# Designing a minibinder for a Mariniradius protein

The target is the viral A-type inclusion protein from Mariniradius, or possibly one domain of it.

Target sequence: MKKSWILLVSLIWFLLACGDNLKKENDSLKEDVIAIHDEVMPLMGDLKNYQKQVEKRISQADSLGMSPEEVADLKVMAGDLGNSFEGMFVWMRQFKSSYDDMTDEQVRDYLLEQKILIEKVNADIKKSMDSYKAKFGEK

Starting binder: DDDDDEEELLYELFFLLWRIIRIERRLLKNSPRLADELLRIYFRVAEDATPAGIIEKMFYVIDIVYKYIYD

Computed backbone of the complex, before any changes:
């Protein structure tokens, strides 16, 4: 009887400790997701400006003597810049920062999924901006 | 060019709100519920991003933090 009761109490304490670790893990995951968002937020003004500069160059294609291939390449770049910019706001509109109706495991799964999504947004922004800089230099 | 000016104002206000949220969340780190509420306010700005709406959210955030720190 005493042995069985001690094993049951020990199992209960172990389960409680696992729950506390998951809450800490979820707090850390949430901050990781926000940090990935925050990393590129200062770039958003430049990202929009790069898009506008590419669109302006496209509008000047005839006076600049640009080939149809050059124009097509710039249209792809402008699209990539615009899509990566919009991608941040698409992500923000669906991101939940409060989890009242979710279990700790549901929160972990949600945040892991959201981390993948914001990592793609972050990478798309950096990639489109790097393509601009490779073509036109740093501005 | 007037359309560009309004769009630029919108992004400047949005960027300013983002900086405010980053600073104020650190002040509220010992109140996770209020810190999470600031995040909720911030992410909802993307649903209806207008200059007036962003300014309203800025005042609401400042009011929350002021009451927390000084009450």
């Amino acid at each position: 009887m005493k042995k069985s009761w001690i094993l049951l109490v020990s199992l209960i304490w172990f389960l409680l400790a696992c729950g506390d670790n998951l809450k800490k893990e979820n707090d850390s995951l949430k901050e990781d997701v926000i940090a990935i968002h925050d990393e590129v937020m200062p770039l958003m003004g430049d990202l929009k400006n790069y898009q506008k500069q590419v669109e302006k160059r496209i509008s000047q294609a005839d006076s600049l003597g640009m080939s149809p291939e050059e124009v097509a390449d710039l249209k792809v770049m402008a699209g990539d810049l615009g899509n990566s910019f919009e991608g941040m706001f698409v992500w923000m509109r669906q991101f939940k920062s409060s989890y009242d109706d979710m279990t700790d495991e549901q929160v972990r799964d949600y945040l892991l999924e959201q981390k993948i999504l914001i990592e793609k947004v972050n990478a798309d922004i950096k990639k489109s901006m790097d393509s601009y800089k490779a073509k036109f230099g740093e501005k | 060019d007037d359309d560009d000016d309004e769009e630029e104002l919108l992004y400047e206000l949005f960027f300013l709100l983002w900086r405010i949220i980053r600073i104020e969340r650190r002040l509220l780190k010992n109140s996770p519920r209020l810190a999470d509420e600031l995040l909720r306010i911030y992410f909802r700005v993307a649903e209806d991003a207008t200059p007036a709406g962003i300014i309203e959210k800025m005042f609401y955030v400042i009011d929350i933090v002021y009451k927390y720190i000084y009450d």

Every structure and outcome here is a computed prediction, with no experimental confirmation.

## W18Y

Is it true that W18Y would favor binding? No, predicted binding is far worse, and the starting design remains the baseline.

The binder's Trp18, on helix 1, hydrogen-bonds to the target's Asp38 and rests against Met41 and Pro42. With tyrosine, no reliable complex emerges. Its smaller ring and polar tip may suit this patch poorly.

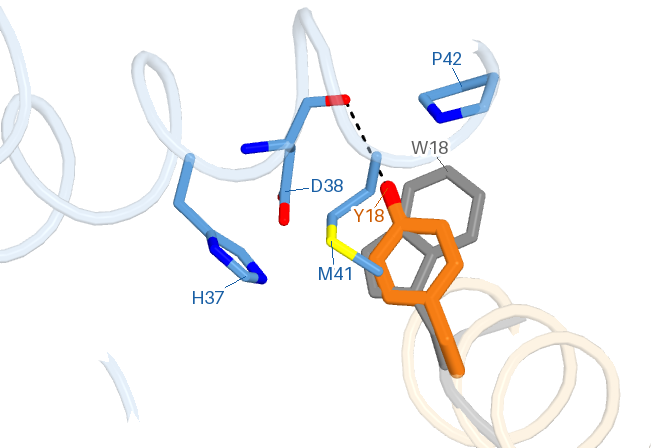
W18Y near the target's Asp38, Met41 and Pro42, with the old side chain gray, the new one orange and target residues blue. Dashes in these pictures mark polar contacts in a single prediction; only those that persist from model to model count as bonds in the text.

## Y11W

Should we worry that Y11W might wreck binding? No, it is predicted to enhance it, and this variant becomes the baseline.

On helix 1, Tyr11 lies against the target's Lys48 and Phe85. Tryptophan keeps Phe85 and trades Lys48 for Met44, Gly45 and Phe89, so its broader ring plausibly covers more nonpolar surface. The backbone of the binder's Ala46 also gains a hydrogen bond to the target's Arg93.

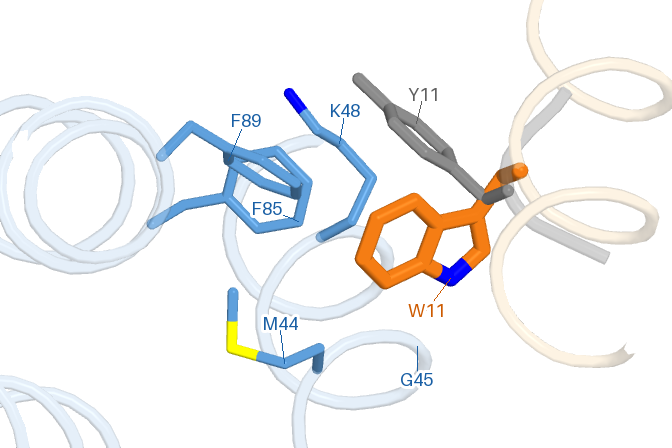
Y11W with the target's Met44, Gly45, Lys48, Phe85 and Phe89.

## F15E + R22K + A46V

Might this variant bind more poorly? Yes, much poorer binding is expected, with no dependable pose, so the baseline stays.

On helix 1, Phe15 covers the target's Met41, Met44 and Gly45, while Arg22 forms a salt bridge with Asp38. On helix 2, Ala46 nestles against the target's Phe89, Met92 and Arg93. Glutamate may bury a charge among methionines, and branched valine may crowd its neighbors, but no swap can be singled out.

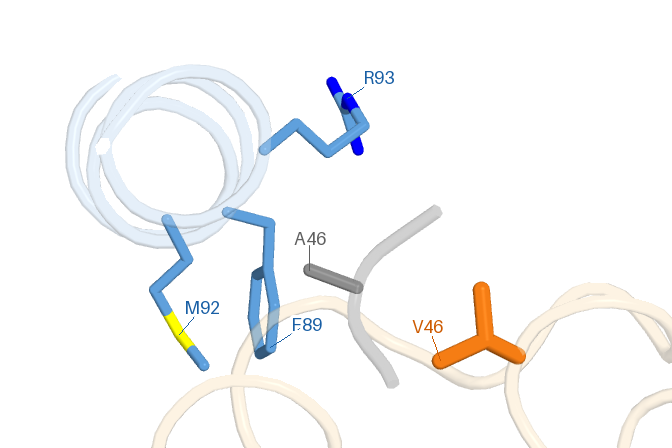
A46V, laid onto the baseline's pose, beside the target's Phe89, Met92 and Arg93.

## E7G

What is the net effect of E7G on binding? Essentially none is predicted, and the baseline is kept.

Glu7, early in helix 1, forms salt bridges with the target's Lys48 and Lys52. Glycine loses both, but the binder's Glu8 picks up Lys52, which may compensate.

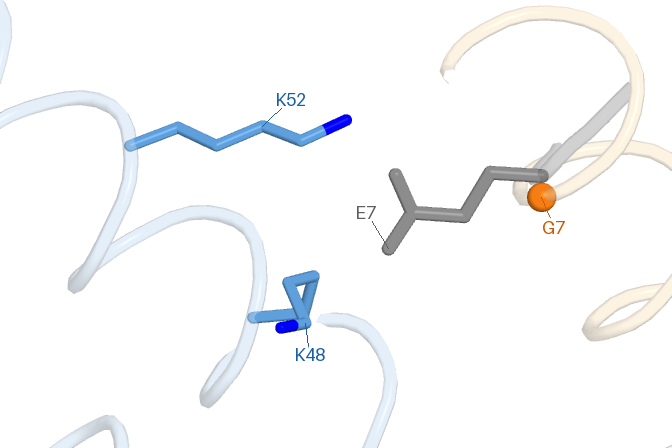
E7G near the target's Lys48 and Lys52.

## R25N + D36E + L39I

Would these swaps together favor binding? No, they are predicted to weaken it, and none is kept.

Asparagine at position 25 of helix 1 loses arginine's salt bridge to the target's Glu31. On helix 2, Asp36 pairs with the target's Lys30, which the longer glutamate only grazes. Isoleucine likewise loosens Leu39's hold on the target's Ile34 and Ser97. Even conservative swaps change reach and shape, though we cannot say which matters here.

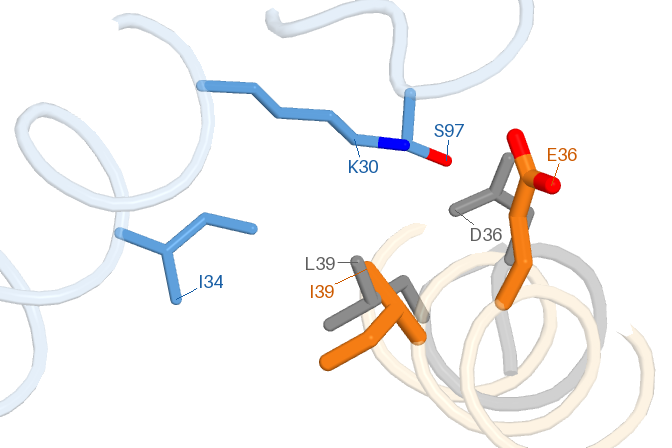
L39I and D36E with the target's Lys30, Ile34 and Ser97.

## E47R

Is there reason to fear that E47R spoils binding? No, binding should improve according to the prediction, and this variant becomes the baseline.

Glu47, on helix 2, only brushes the target's Arg93. Arginine lies along that residue and hydrogen-bonds to the backbone of Arg93 and Phe95. Its long, hydrogen-donating side chain can reach carbonyl oxygens that glutamate cannot satisfy. This apparently outweighs losses elsewhere, including the salt bridge from the binder's Arg22 to the target's Asp38.

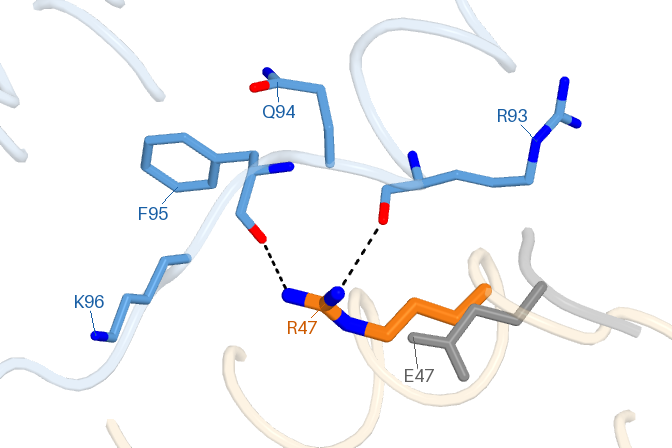
E47R beside the target's Arg93, Gln94, Phe95 and Lys96.

## W18F + Y60K + I69L

Could this combination be expected to bind less well? Yes, predicted binding falls sharply, and the baseline stands.

Phe18 still touches the target's Asp38 and Met41, but loses Pro42 and tryptophan's hydrogen bond. Positions 60 and 69, on helix 3, make no lasting target contact before or after. They might affect the binder's own fold, so the loss cannot be pinned on Phe18.

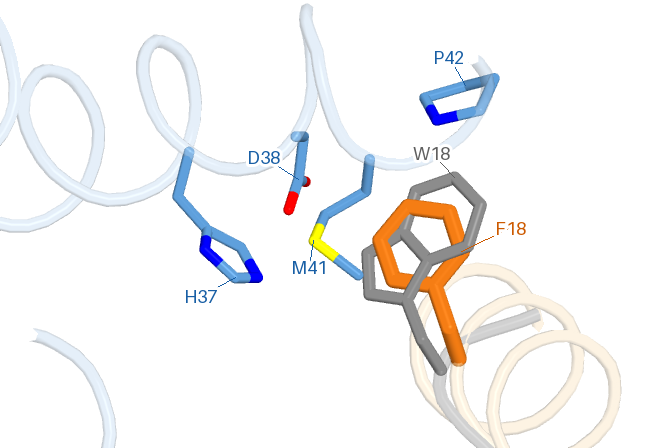
W18F with the target's His37, Asp38, Met41 and Pro42.

## R25W + F43Y + A46K

Where does binding end up with these swaps? A large net loss is predicted, with no credible pose, so they are dropped.

Tryptophan cannot replace Arg25's salt bridge to the target's Glu31. On helix 2, Phe43 sits among the target's Ile34, Trp91, Met92, Phe95 and Ser97, a mostly oily pocket where a hydroxyl may be unwelcome. Lysine puts a long, charged chain where Ala46 meets the target's Met92. Any of these could contribute.

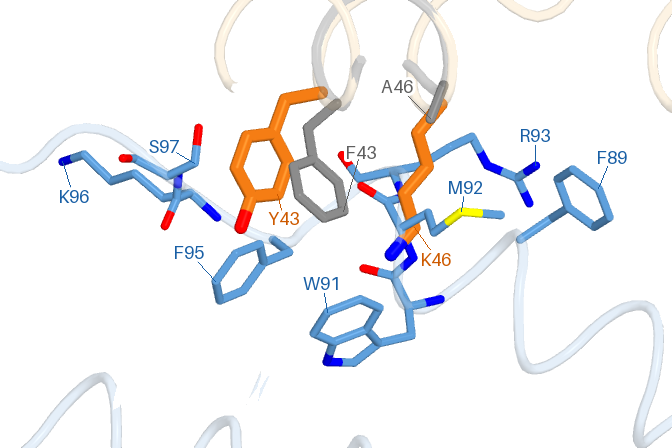
F43Y and A46K, laid onto the baseline's pose, near the target's Trp91, Met92, Arg93 and Phe95.

## Y42H

True or false: Y42H would favor binding? False; it is predicted to disfavor binding strongly, and the baseline is unchanged.

Tyr42, on helix 2, hydrogen-bonds to the target's His37 and presses against both His37 and Met92. Histidine keeps the bond and the Met92 contact, but no longer packs against His37. The hydrogen bond alone seems insufficient without the larger ring.

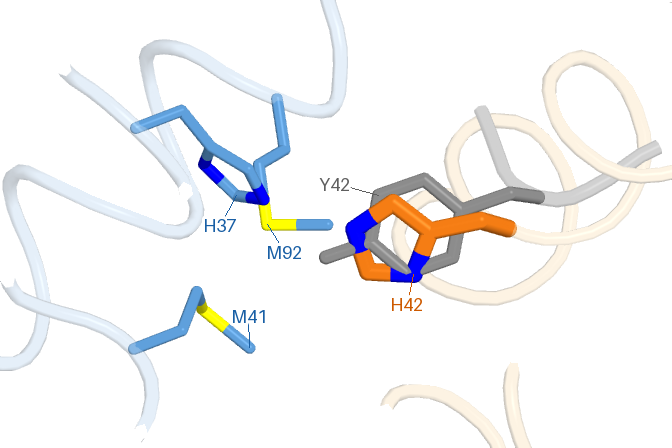
Y42H with the target's His37, Met41 and Met92.

## W18Y

Should W18Y worry us now that the binder carries Trp11 and Arg47? Yes, binding is predicted to worsen greatly, so Trp18 stays.

This time a pose emerges. Tyr18 keeps the hydrogen bond to the target's Asp38 and the contact with Met41, but misses Pro42. The binder's Asp36 also loses its salt bridge to the target's Lys30. Covering Pro42 may matter more than bonding to Asp38.

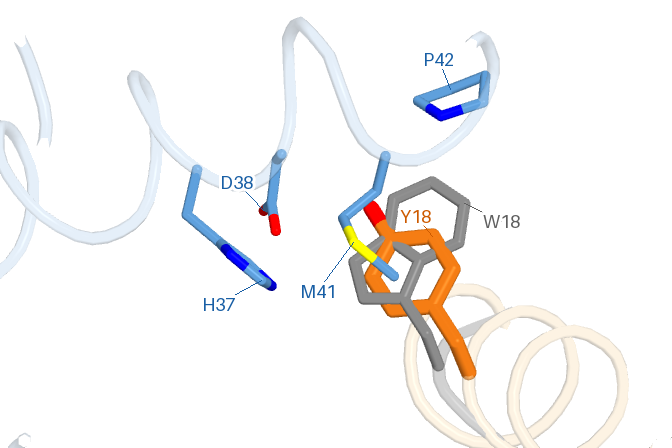
W18Y beside the target's His37, Asp38, Met41 and Pro42.

## A46F

Might the A46F variant bind more poorly? Yes, far poorer binding is expected, and alanine is retained.

Alanine touches the target's Met92, and phenylalanine adds Phe89. However, the binder's Phe43 loses the target's Ile34, and Arg47 stops packing against the target's Arg93. The bulky ring probably wedges helix 2 out of place, costing more than its new contact earns.

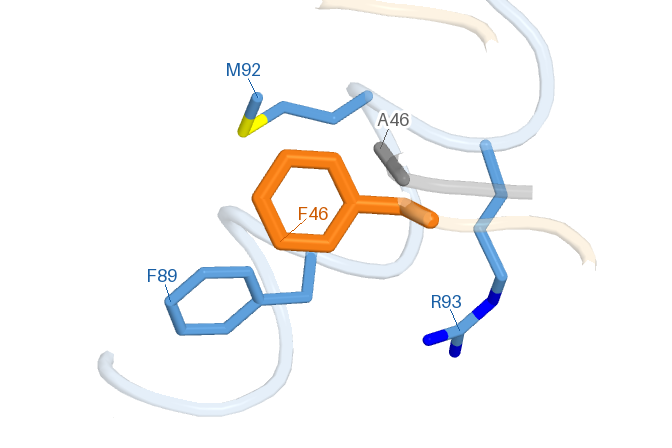
A46F with the target's Phe89, Met92 and Arg93.

## W11Y + W18F + R22K

What is the net effect of these helix 1 swaps? A gain in binding is predicted, making this variant the baseline.

Trp11, by now resting on the target's Lys48 and Phe85, reverts to a tyrosine that contacts Phe85 and Phe89. Phe18 gives up the hydrogen bond but touches the target's Asp38, Met41 and, this time, Pro42. Lys22 skims the target's Asp38, where arginine had no stable contact.

The smaller rings may settle better together, though no single swap can take the credit. A residue's value seems to depend on its neighbors.

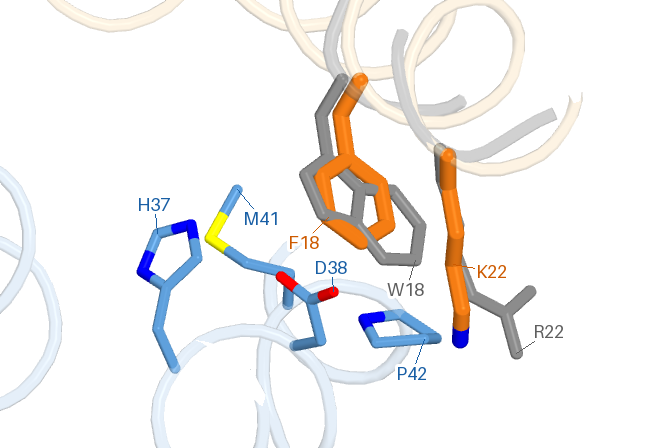
W18F and R22K near the target's His37, Asp38, Met41 and Pro42.

## R40D

Is it true that R40D would favor binding? No, predicted binding is about the same, and the baseline stays.

Arg40, on helix 2, leans on the target's Ser98, whereas aspartate hydrogen-bonds to Ser97. This polar loop apparently accepts either charge.

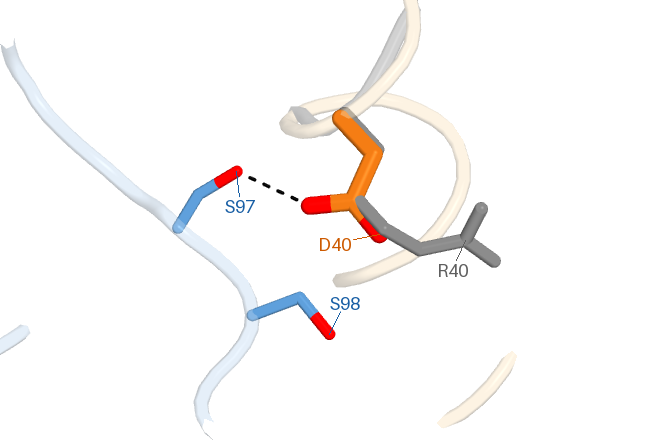
R40D with the target's Ser97 and Ser98.

## R40D + A49N + I64T

Should we be concerned about this combination? Yes, binding is predicted to deteriorate severely, with no trustworthy pose, and it is set aside.

Arg40 touches the target's Ser98, but R40D alone is tolerated. Suspicion therefore falls on the other swaps, or on the combination. Neither Ala49, in a loop, nor Ile64, on helix 3, steadily contacts the target, so polar replacements may disturb the binder's own packing.

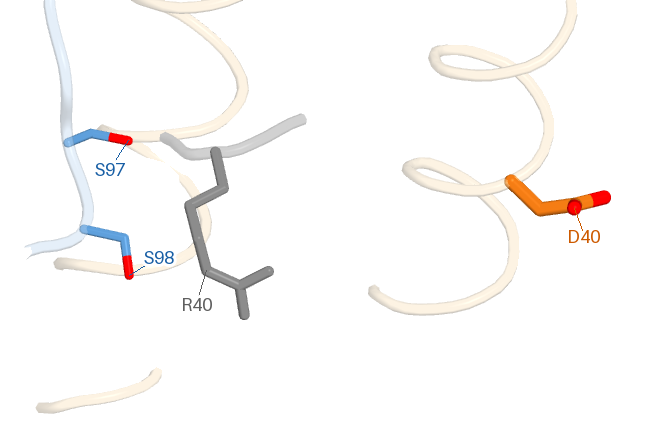
R40D, laid onto the baseline's pose, beside the target's Ser97 and Ser98.

## D48E

Could D48E be expected to weaken binding? No, predicted binding is similar, and the baseline holds.

This loop position keeps its charge and has no regular target contact either way. The binder's Arg40 slips off the target's Ser98, seemingly at little cost.

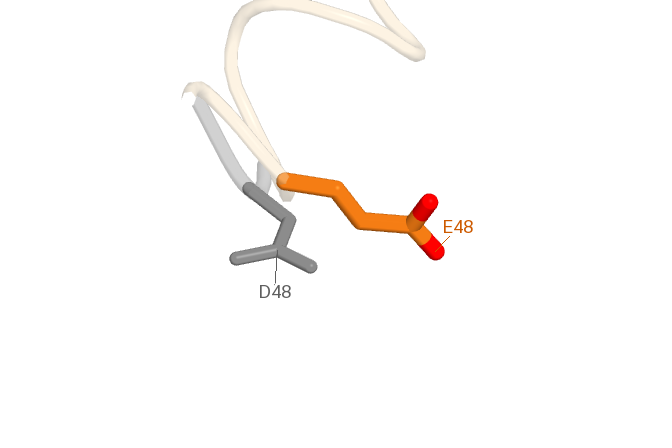
D48E, with no target residue close enough to be drawn.

## E12Q + F14Y + R40D

How does binding change overall with these swaps? A net loss is predicted, so the baseline remains.

Asp40 again trades the target's Ser98 for a bond to Ser97. On helix 1, position 12 makes no steady contact either way, and Tyr14 touches the target's Met41, Phe89 and Met92 just as Phe14 does. The contacts do not explain the loss, although burying a hydroxyl in that nonpolar patch could be costly.

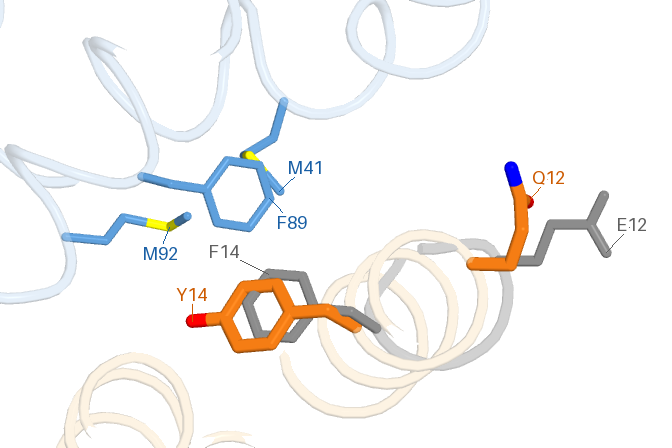
F14Y and E12Q with the target's Met41, Phe89 and Met92.

## E7W

True or false: E7W would favor binding? False; predicted binding is much worse, and the swap is dropped.

Glu7 now only grazes the target's Lys48, and tryptophan yields no convincing pose. Since glycine was tolerated earlier, added bulk is a likelier cause than lost charge.

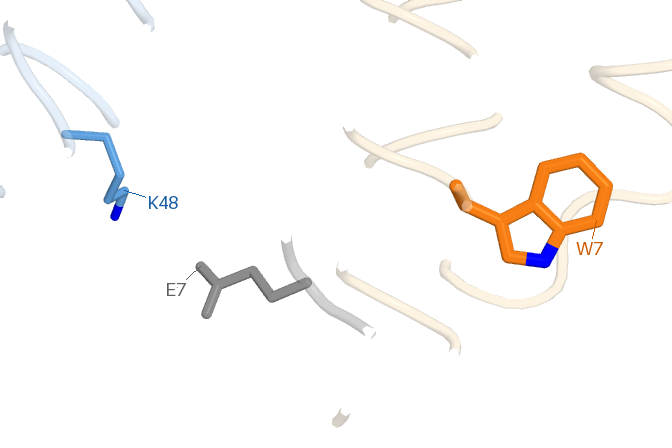
E7W, laid onto the baseline's pose, near the target's Lys48.

## What this target wants

The best design is the W11Y + W18F + R22K variant. It differs from the start by W18F + R22K + E47R and is predicted to bind far better, with a confidently modelled interface.

Final binder: DDDDDEEELLYELFFLLFRIIKIERRLLKNSPRLADELLRIYFRVARDATPAGIIEKMFYVIDIVYKYIYD

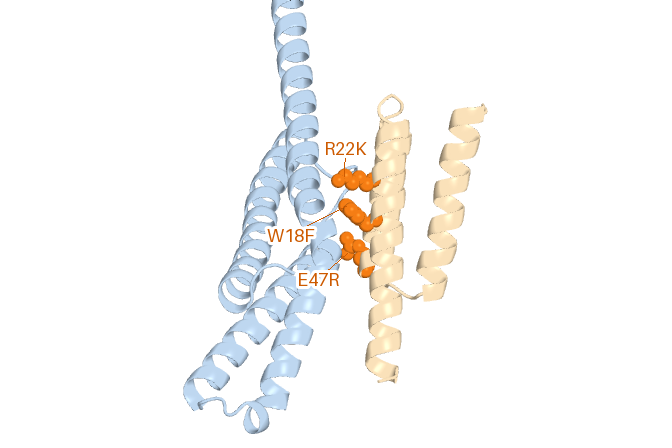
The whole final complex, with the target pale blue, the binder pale orange and side chains that differ from the start as orange spheres.

The predictions favor aromatic rings along binder helix 1. Tyr11, Phe14 and Phe15 cover the target's nonpolar patch of Met41, Met44, Phe85, Phe89 and Met92, and tryptophan can also serve at position 11. Position 18 fares best when its ring reaches the target's Pro42, as tryptophan does and phenylalanine can.

On helix 2, they favor Tyr42 against the target's His37, a small residue at 46, and Arg47 bonding to the backbone of the target's Arg93 and Phe95. The best design also retains Phe43 in its oily pocket, Leu39 on the target's Ile34, and Asp36 paired with the target's Lys30, though these were only changed in combinations. Binder positions 40 and 48 tolerate the charged alternatives tried.

The predictions argue against tyrosine at 18, histidine at 42, and bulky rings at 7 or 46. More tentatively, they discourage adding polar groups to the nonpolar contacts or replacing helix 3's hydrophobic residues with polar ones.